Mutational analysis of a nanobody designed against UPF0102 protein SAMN05216548_105185

The target is UPF0102 protein SAMN05216548_105185 from Alphaproteobacteria.

Target sequence: MPDPGRTRRGAAYRKGHAAELIAAVFLAAKGYKLLARRYRTPSGEIDLVARRGRTIVFVEVKARPTVTQALEAVDRTAERRIGAAADLWLARHPRAANLSLRFDMVLIVPWRLPVHLRNAFA

Starting nanobody (VHH), numbered sequentially along the chain: QLQLVESGGGLVQPGGSLRLSCAASGFMFRFSSMAWVRQPHGKGLEYIATISYNGGQTWYSDSVKGRFTISRDNAKNTLYLQMNSLKPEDTAMYYCAKTDAMSTSPSDIDYKGQGTQVTVSS

All structures and binding effects described here, however plausible, are computed predictions rather than measurements.

The first candidate introduces Y53V and D100S into the starting nanobody, which is the initial baseline. Binder Y53 rests against target L90, A97 and L101, while D100 only grazes target S100 and R102. Predicted binding is much weaker, and no reliable pose emerges. Valine may be too short to cover this hydrophobic patch, although D100S could also contribute.

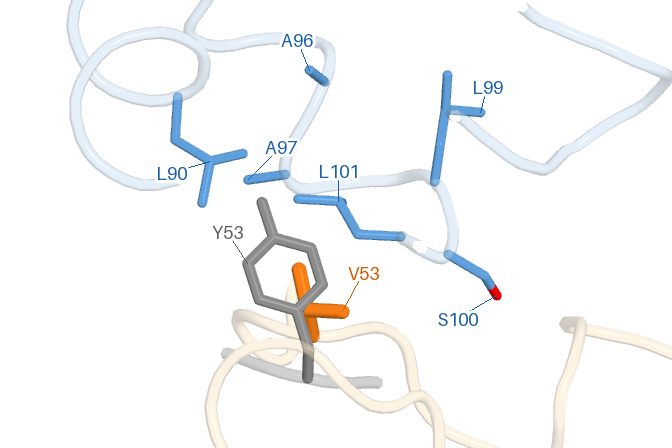
Y53V is shown near target L90, A97 and L101, with the old side chain in gray, the new one in orange and target residues in blue. Only one of the repeated predictions is pictured each time, with dashes for its possible hydrogen bonds; the description keeps to bonds found in a majority of the models.

The second candidate combines Y53S, at the same hydrophobic patch, with A101T, where the binder's alanine lightly touches target S100. Again, predicted binding is far weaker and the complex cannot be modelled with confidence. Loss of the aromatic ring, shared with the first candidate, is a plausible cause.

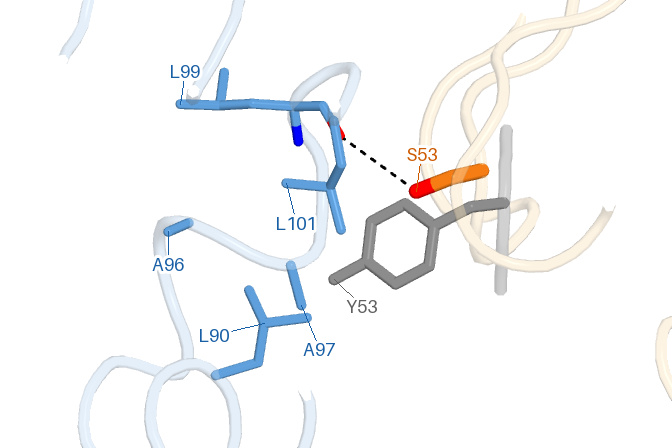
Y53S is shown with target L90, A96, A97, L99 and L101.

Candidate 3 carries R30Y, S52T and Y53D. In the baseline, binder R30 forms a salt bridge with target D87, S52 brushes target A97, and Y53 covers the hydrophobic patch. The combination greatly weakens predicted binding, leaving the pose uncertain. Removing a charge pair and placing a carboxylate beside leucines could each be costly.

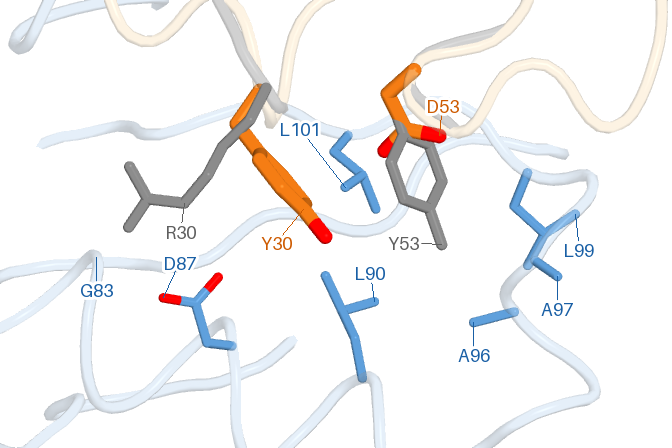
Y53D and R30Y are laid onto the earlier design's pose, near target D87, L90, A97 and L101.

Candidate 4 pairs S52N with G56A. Binder S52 has only marginal contact with target A97, and G56 has no persistent partner. Predicted binding is much stronger, and both mutations enter the baseline. N52 hydrogen-bonds to the backbone of target A97 and L99, and A56 sits against A97. Binder S33 also gains a hydrogen bond to target S100, while Y53 now contacts target A96 and bonds to its backbone. The longer amide side chain probably reaches backbone groups that serine cannot, though this candidate does not separate the two mutations.

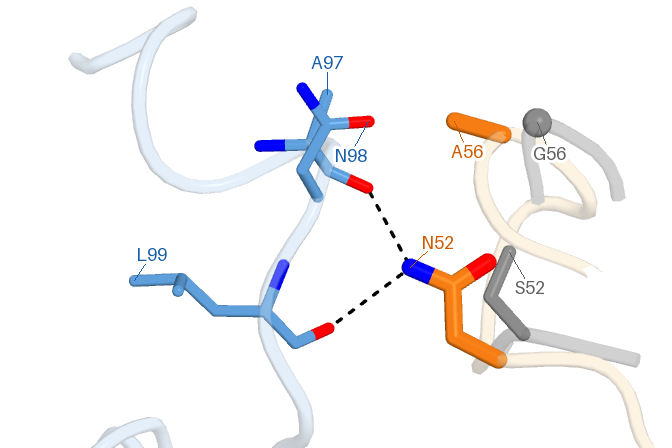
S52N and G56A are shown beside target A97, N98 and L99.

Candidate 5 makes the mutations R30E, F31Y and M102Y. Binder R30 pairs with target D87, F31 nestles among target G83, A86, D87, L90, L101 and F103, and M102 skims target S100. Predicted binding is far weaker than the new baseline's, with no dependable pose. Glutamate would likely repel D87, and the largely nonpolar site around F31 may not accommodate an added hydroxyl.

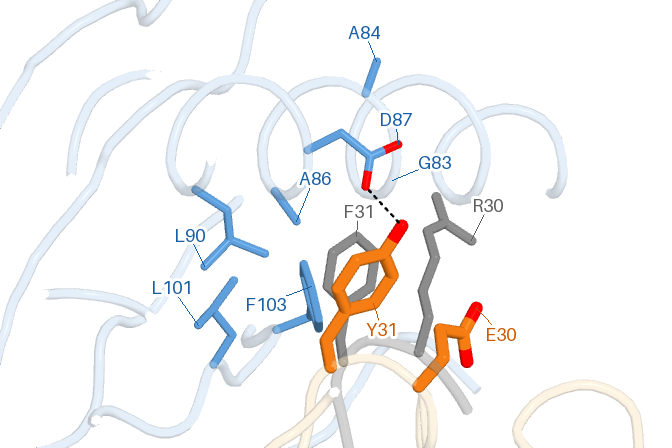
F31Y and R30E are shown with target G83, A86, D87, L90, L101 and F103.

In candidate 6, F31Q, N52Y and M102Q replace the binder's nestled phenylalanine, the asparagine bonded to target A97 and L99, and the methionine near target S100. The result is much weaker predicted binding and an unresolved interface. Glutamine is probably a poor substitute for a hydrophobic ring, and tyrosine is unlikely to reproduce asparagine's hydrogen-bond geometry.

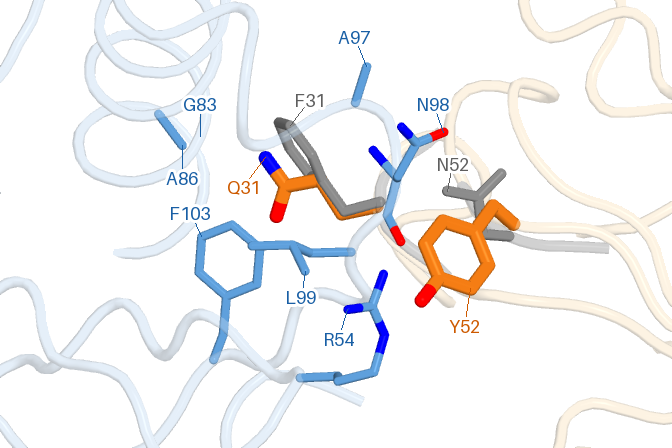
F31Q and N52Y are laid onto the earlier design's pose, near target G83, A86, A97, L99 and F103.

Candidate 7 contains F27I and K98S. Both original binder residues lightly touch target A122, and K98 also grazes target N119. Predicted binding weakens sharply. I27 lies against target E79 and R80, S98 has no lasting contact, and binder Y111 gains packing and a hydrogen bond at target A122. These contacts do not explain the loss, and they show that new interactions need not mean a better design.

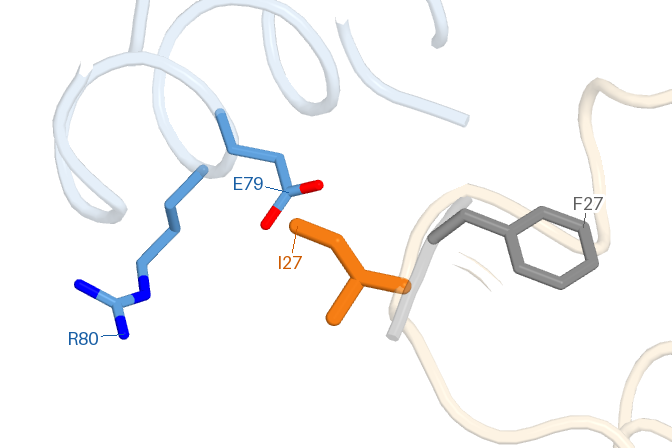
F27I is shown near target E79 and R80, with the old binder laid onto the new pose.

Candidate 8 introduces S33A, A101D and S107G. Binder S33 hydrogen-bonds to target S100, A101 brushes target T55 and S100, and S107 has no stable contact. Here predicted binding is much weaker. A33 bonds to S100 through its own backbone, and D101 contacts target L99 and forms a salt bridge with target R54, but binder A56 loses its contact with target A97. The salt bridge may fail to repay the lost hydroxyl, the lost packing and the cost of stripping water from a carboxylate.

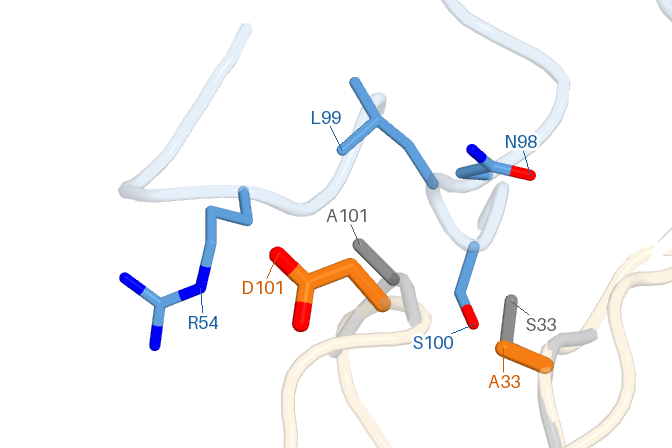
A101D and S33A are shown near target R54, N98, L99 and S100, with the old binder laid onto the new pose.

Candidate 9 combines M28P and F31M. Binder M28 lies against target E79 and F103, and F31 occupies the adjoining site, which also includes F103. Binding is predicted to be far weaker, and the nanobody cannot be placed reliably. Proline may distort the binding loop, while flexible methionine lacks the flat surface of phenylalanine.

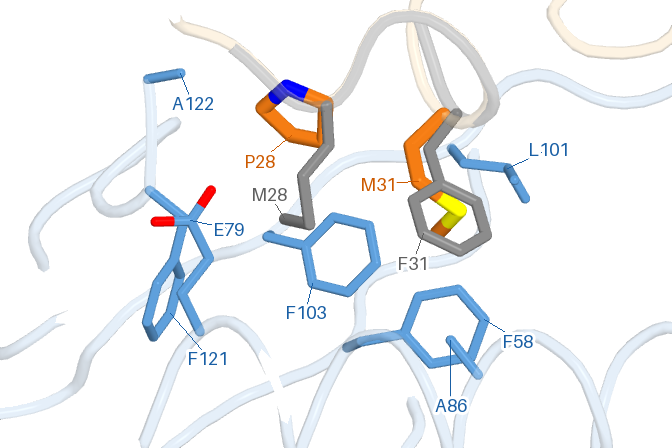
F31M and M28P are laid onto the earlier design's pose, near target E79, A86, L101, F103 and F121.

Candidate 10 carries R30Q and D110E, altering the binder's salt bridge to target D87 and a faint contact with target N119, respectively. Predicted binding is much weaker, without a trustworthy pose. Because D110E preserves charge at a marginal contact, neutralizing position 30 is the likelier cause.

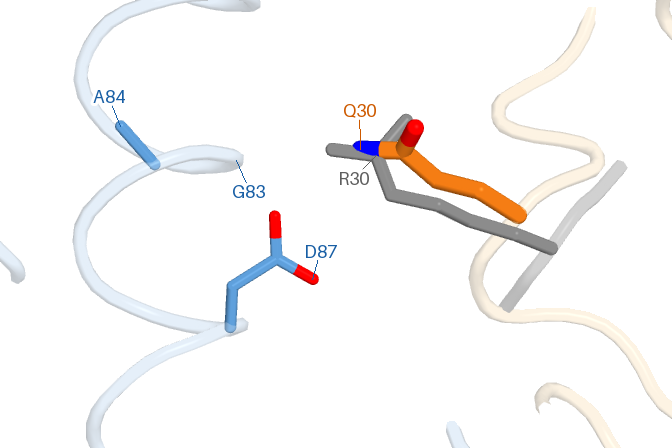
R30Q is shown with target G83, A84 and D87.

In candidate 11, M28V and F31V replace the two binder residues that meet target F103. This pair also gives far weaker predicted binding and no credible model of the complex. Valine is nonpolar but short and branched, which suggests that at least one of these positions needs reach and shape as well as hydrophobicity.

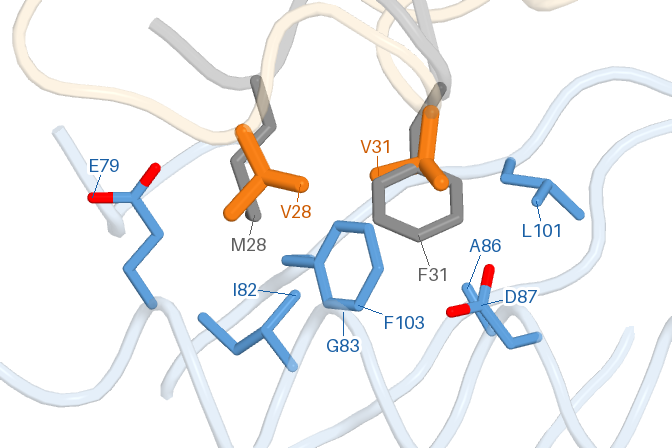
F31V and M28V are shown near target E79, G83, A86, L101 and F103.

Candidate 12 pairs the reversion A56G with A101S. Binder A56 rests on target A97, while A101 only skims target T55 and S100. Predicted binding is essentially unchanged, and the baseline is retained. G56 grazes target A97 and N98, and S101 stays in light contact with S100. Binder D100 gains a hydrogen bond to target N119, while N54 loses one to the target A97 backbone. Tolerance of glycine suggests that S52N supplies most of the gain in candidate 4, unless A101S compensates here.

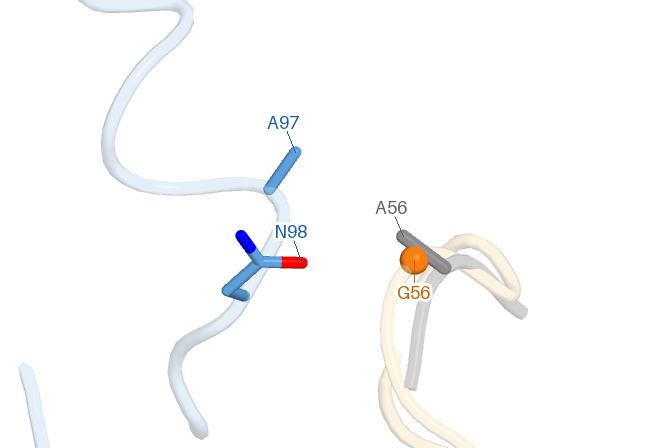
A56G is shown beside target A97 and N98.

Candidate 13 introduces Q57D, D100E and A101G. All three original binder residues make only glancing contacts: Q57 with target R54 and N98, D100 with target R102, and A101 with target T55 and S100. Predicted binding is stronger, and the three mutations join the baseline. D57 forms a salt bridge with target R54, and E100 forms another with target R118. G101 still brushes S100, while binder Y53 loses its packing against target A96. The new charge pairs probably account for the gain, with glutamate's extra methylene providing reach, but no mutation is tested alone.

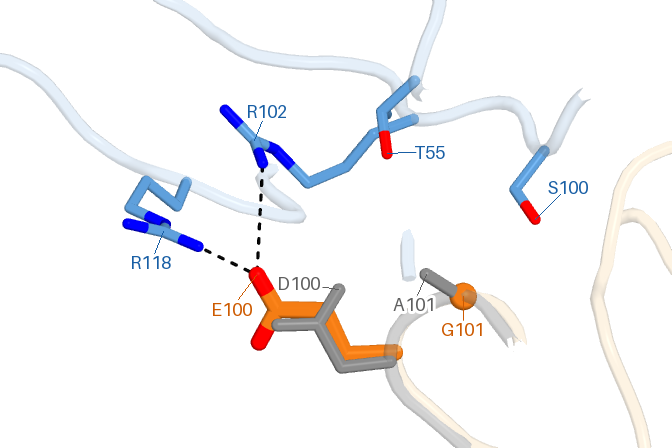
D100E and A101G are shown with target T55, S100, R102 and R118.

Candidate 14 contains N52Y and K98E. In the updated baseline, both binder residues hydrogen-bond to the target backbone, N52 at A97 and L99, and K98 at A122. Predicted binding becomes much weaker, and the pose is indeterminate. Tyrosine may crowd the target backbone, and glutamate cannot replace lysine as a hydrogen-bond donor at the target's C-terminal residue.

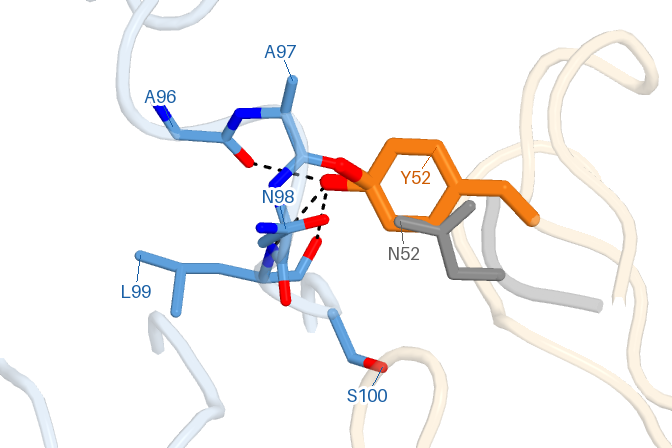
N52Y is shown alongside target A96 through S100.

Candidate 15 combines N52F and Y53F. Next to the backbone bonds made by binder N52, Y53 lies against target L90, A97, L99 and L101 and hydrogen-bonds to the backbone of target A96. Far weaker binding is predicted, with no reliable placement. Position 53 keeps its ring, so the likely causes are its missing hydroxyl, the exchange of an amide for a bulky ring at position 52, or both.

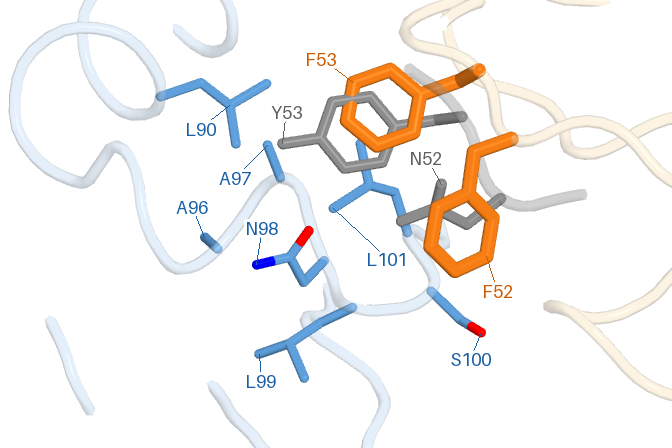
Y53F and N52F are shown with target L90 and A96 through L101.

Candidate 16 carries Y53T and E100S, replacing the same binder tyrosine and the glutamate paired with target R118. Predicted binding is weaker, and the baseline stands. The pose shifts, with T53 contacting target A97 and bonding to its backbone, and binder S100 bonding to target T55 in place of the salt bridge. Binder G26, F31 and S33 gain hydrogen bonds to target N119, L101 and L99, respectively, but N52 and N54 lose theirs to the target backbone. The rearrangement may partly offset the missing ring and charge pair.

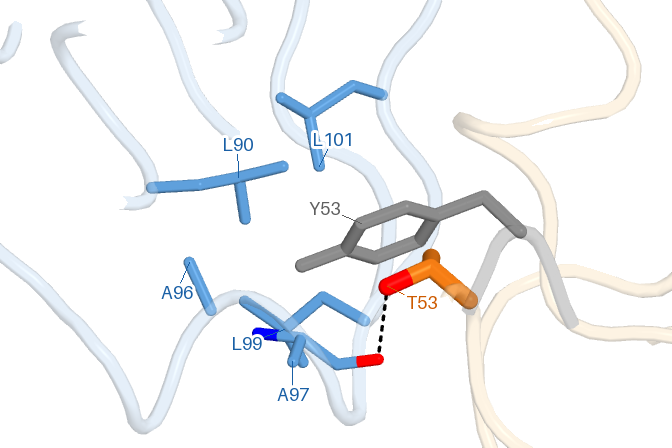
Y53T is shown with target L90, A96, A97, L99 and L101.

The best design overall is candidate 13, which differs from the start by S52N, G56A, Q57D, D100E and A101G. Its predicted binding is much stronger than the starting nanobody's, and its interface is modelled with confidence.

Final sequence: QLQLVESGGGLVQPGGSLRLSCAASGFMFRFSSMAWVRQPHGKGLEYIATINYNGADTWYSDSVKGRFTISRDNAKNTLYLQMNSLKPEDTAMYYCAKTEGMSTSPSDIDYKGQGTQVTVSS

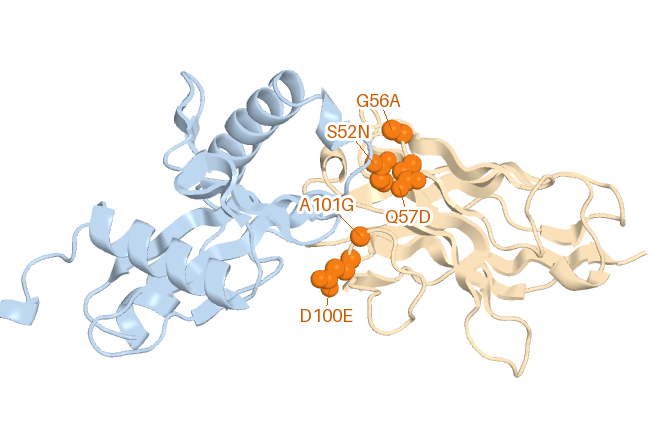
The whole final complex is shown with the target in pale blue, the binder in pale orange and the side chains that differ from the start as orange spheres.

Against this target, the predictions favor large hydrophobic side chains supported by well-placed polar groups. Binder F31 fills the site between the target helix bearing G83, A86, D87 and L90 and the strand bearing L101 and F103, with M28 alongside on target E79 and F103. Y53 covers target L90, A97, L99 and L101. A compact amide at binder position 52 suits the backbone of target A97 and L99, with further hydrogen bonds from binder S33, Y53, N54 and K98. The favored charges are complementary: binder R30 faces target D87, while binder D57 and E100 face target R54 and R118. Small residues are tolerated at binder positions 56 and 101.

The predictions argue against shrinking the binder's side chains at 28, 31 or 53, making 31 more polar, placing an aromatic ring at 52, or removing the positive charge at 30 or 98. Because every candidate carries several mutations, these preferences are inferred from recurring patterns and modelled contacts.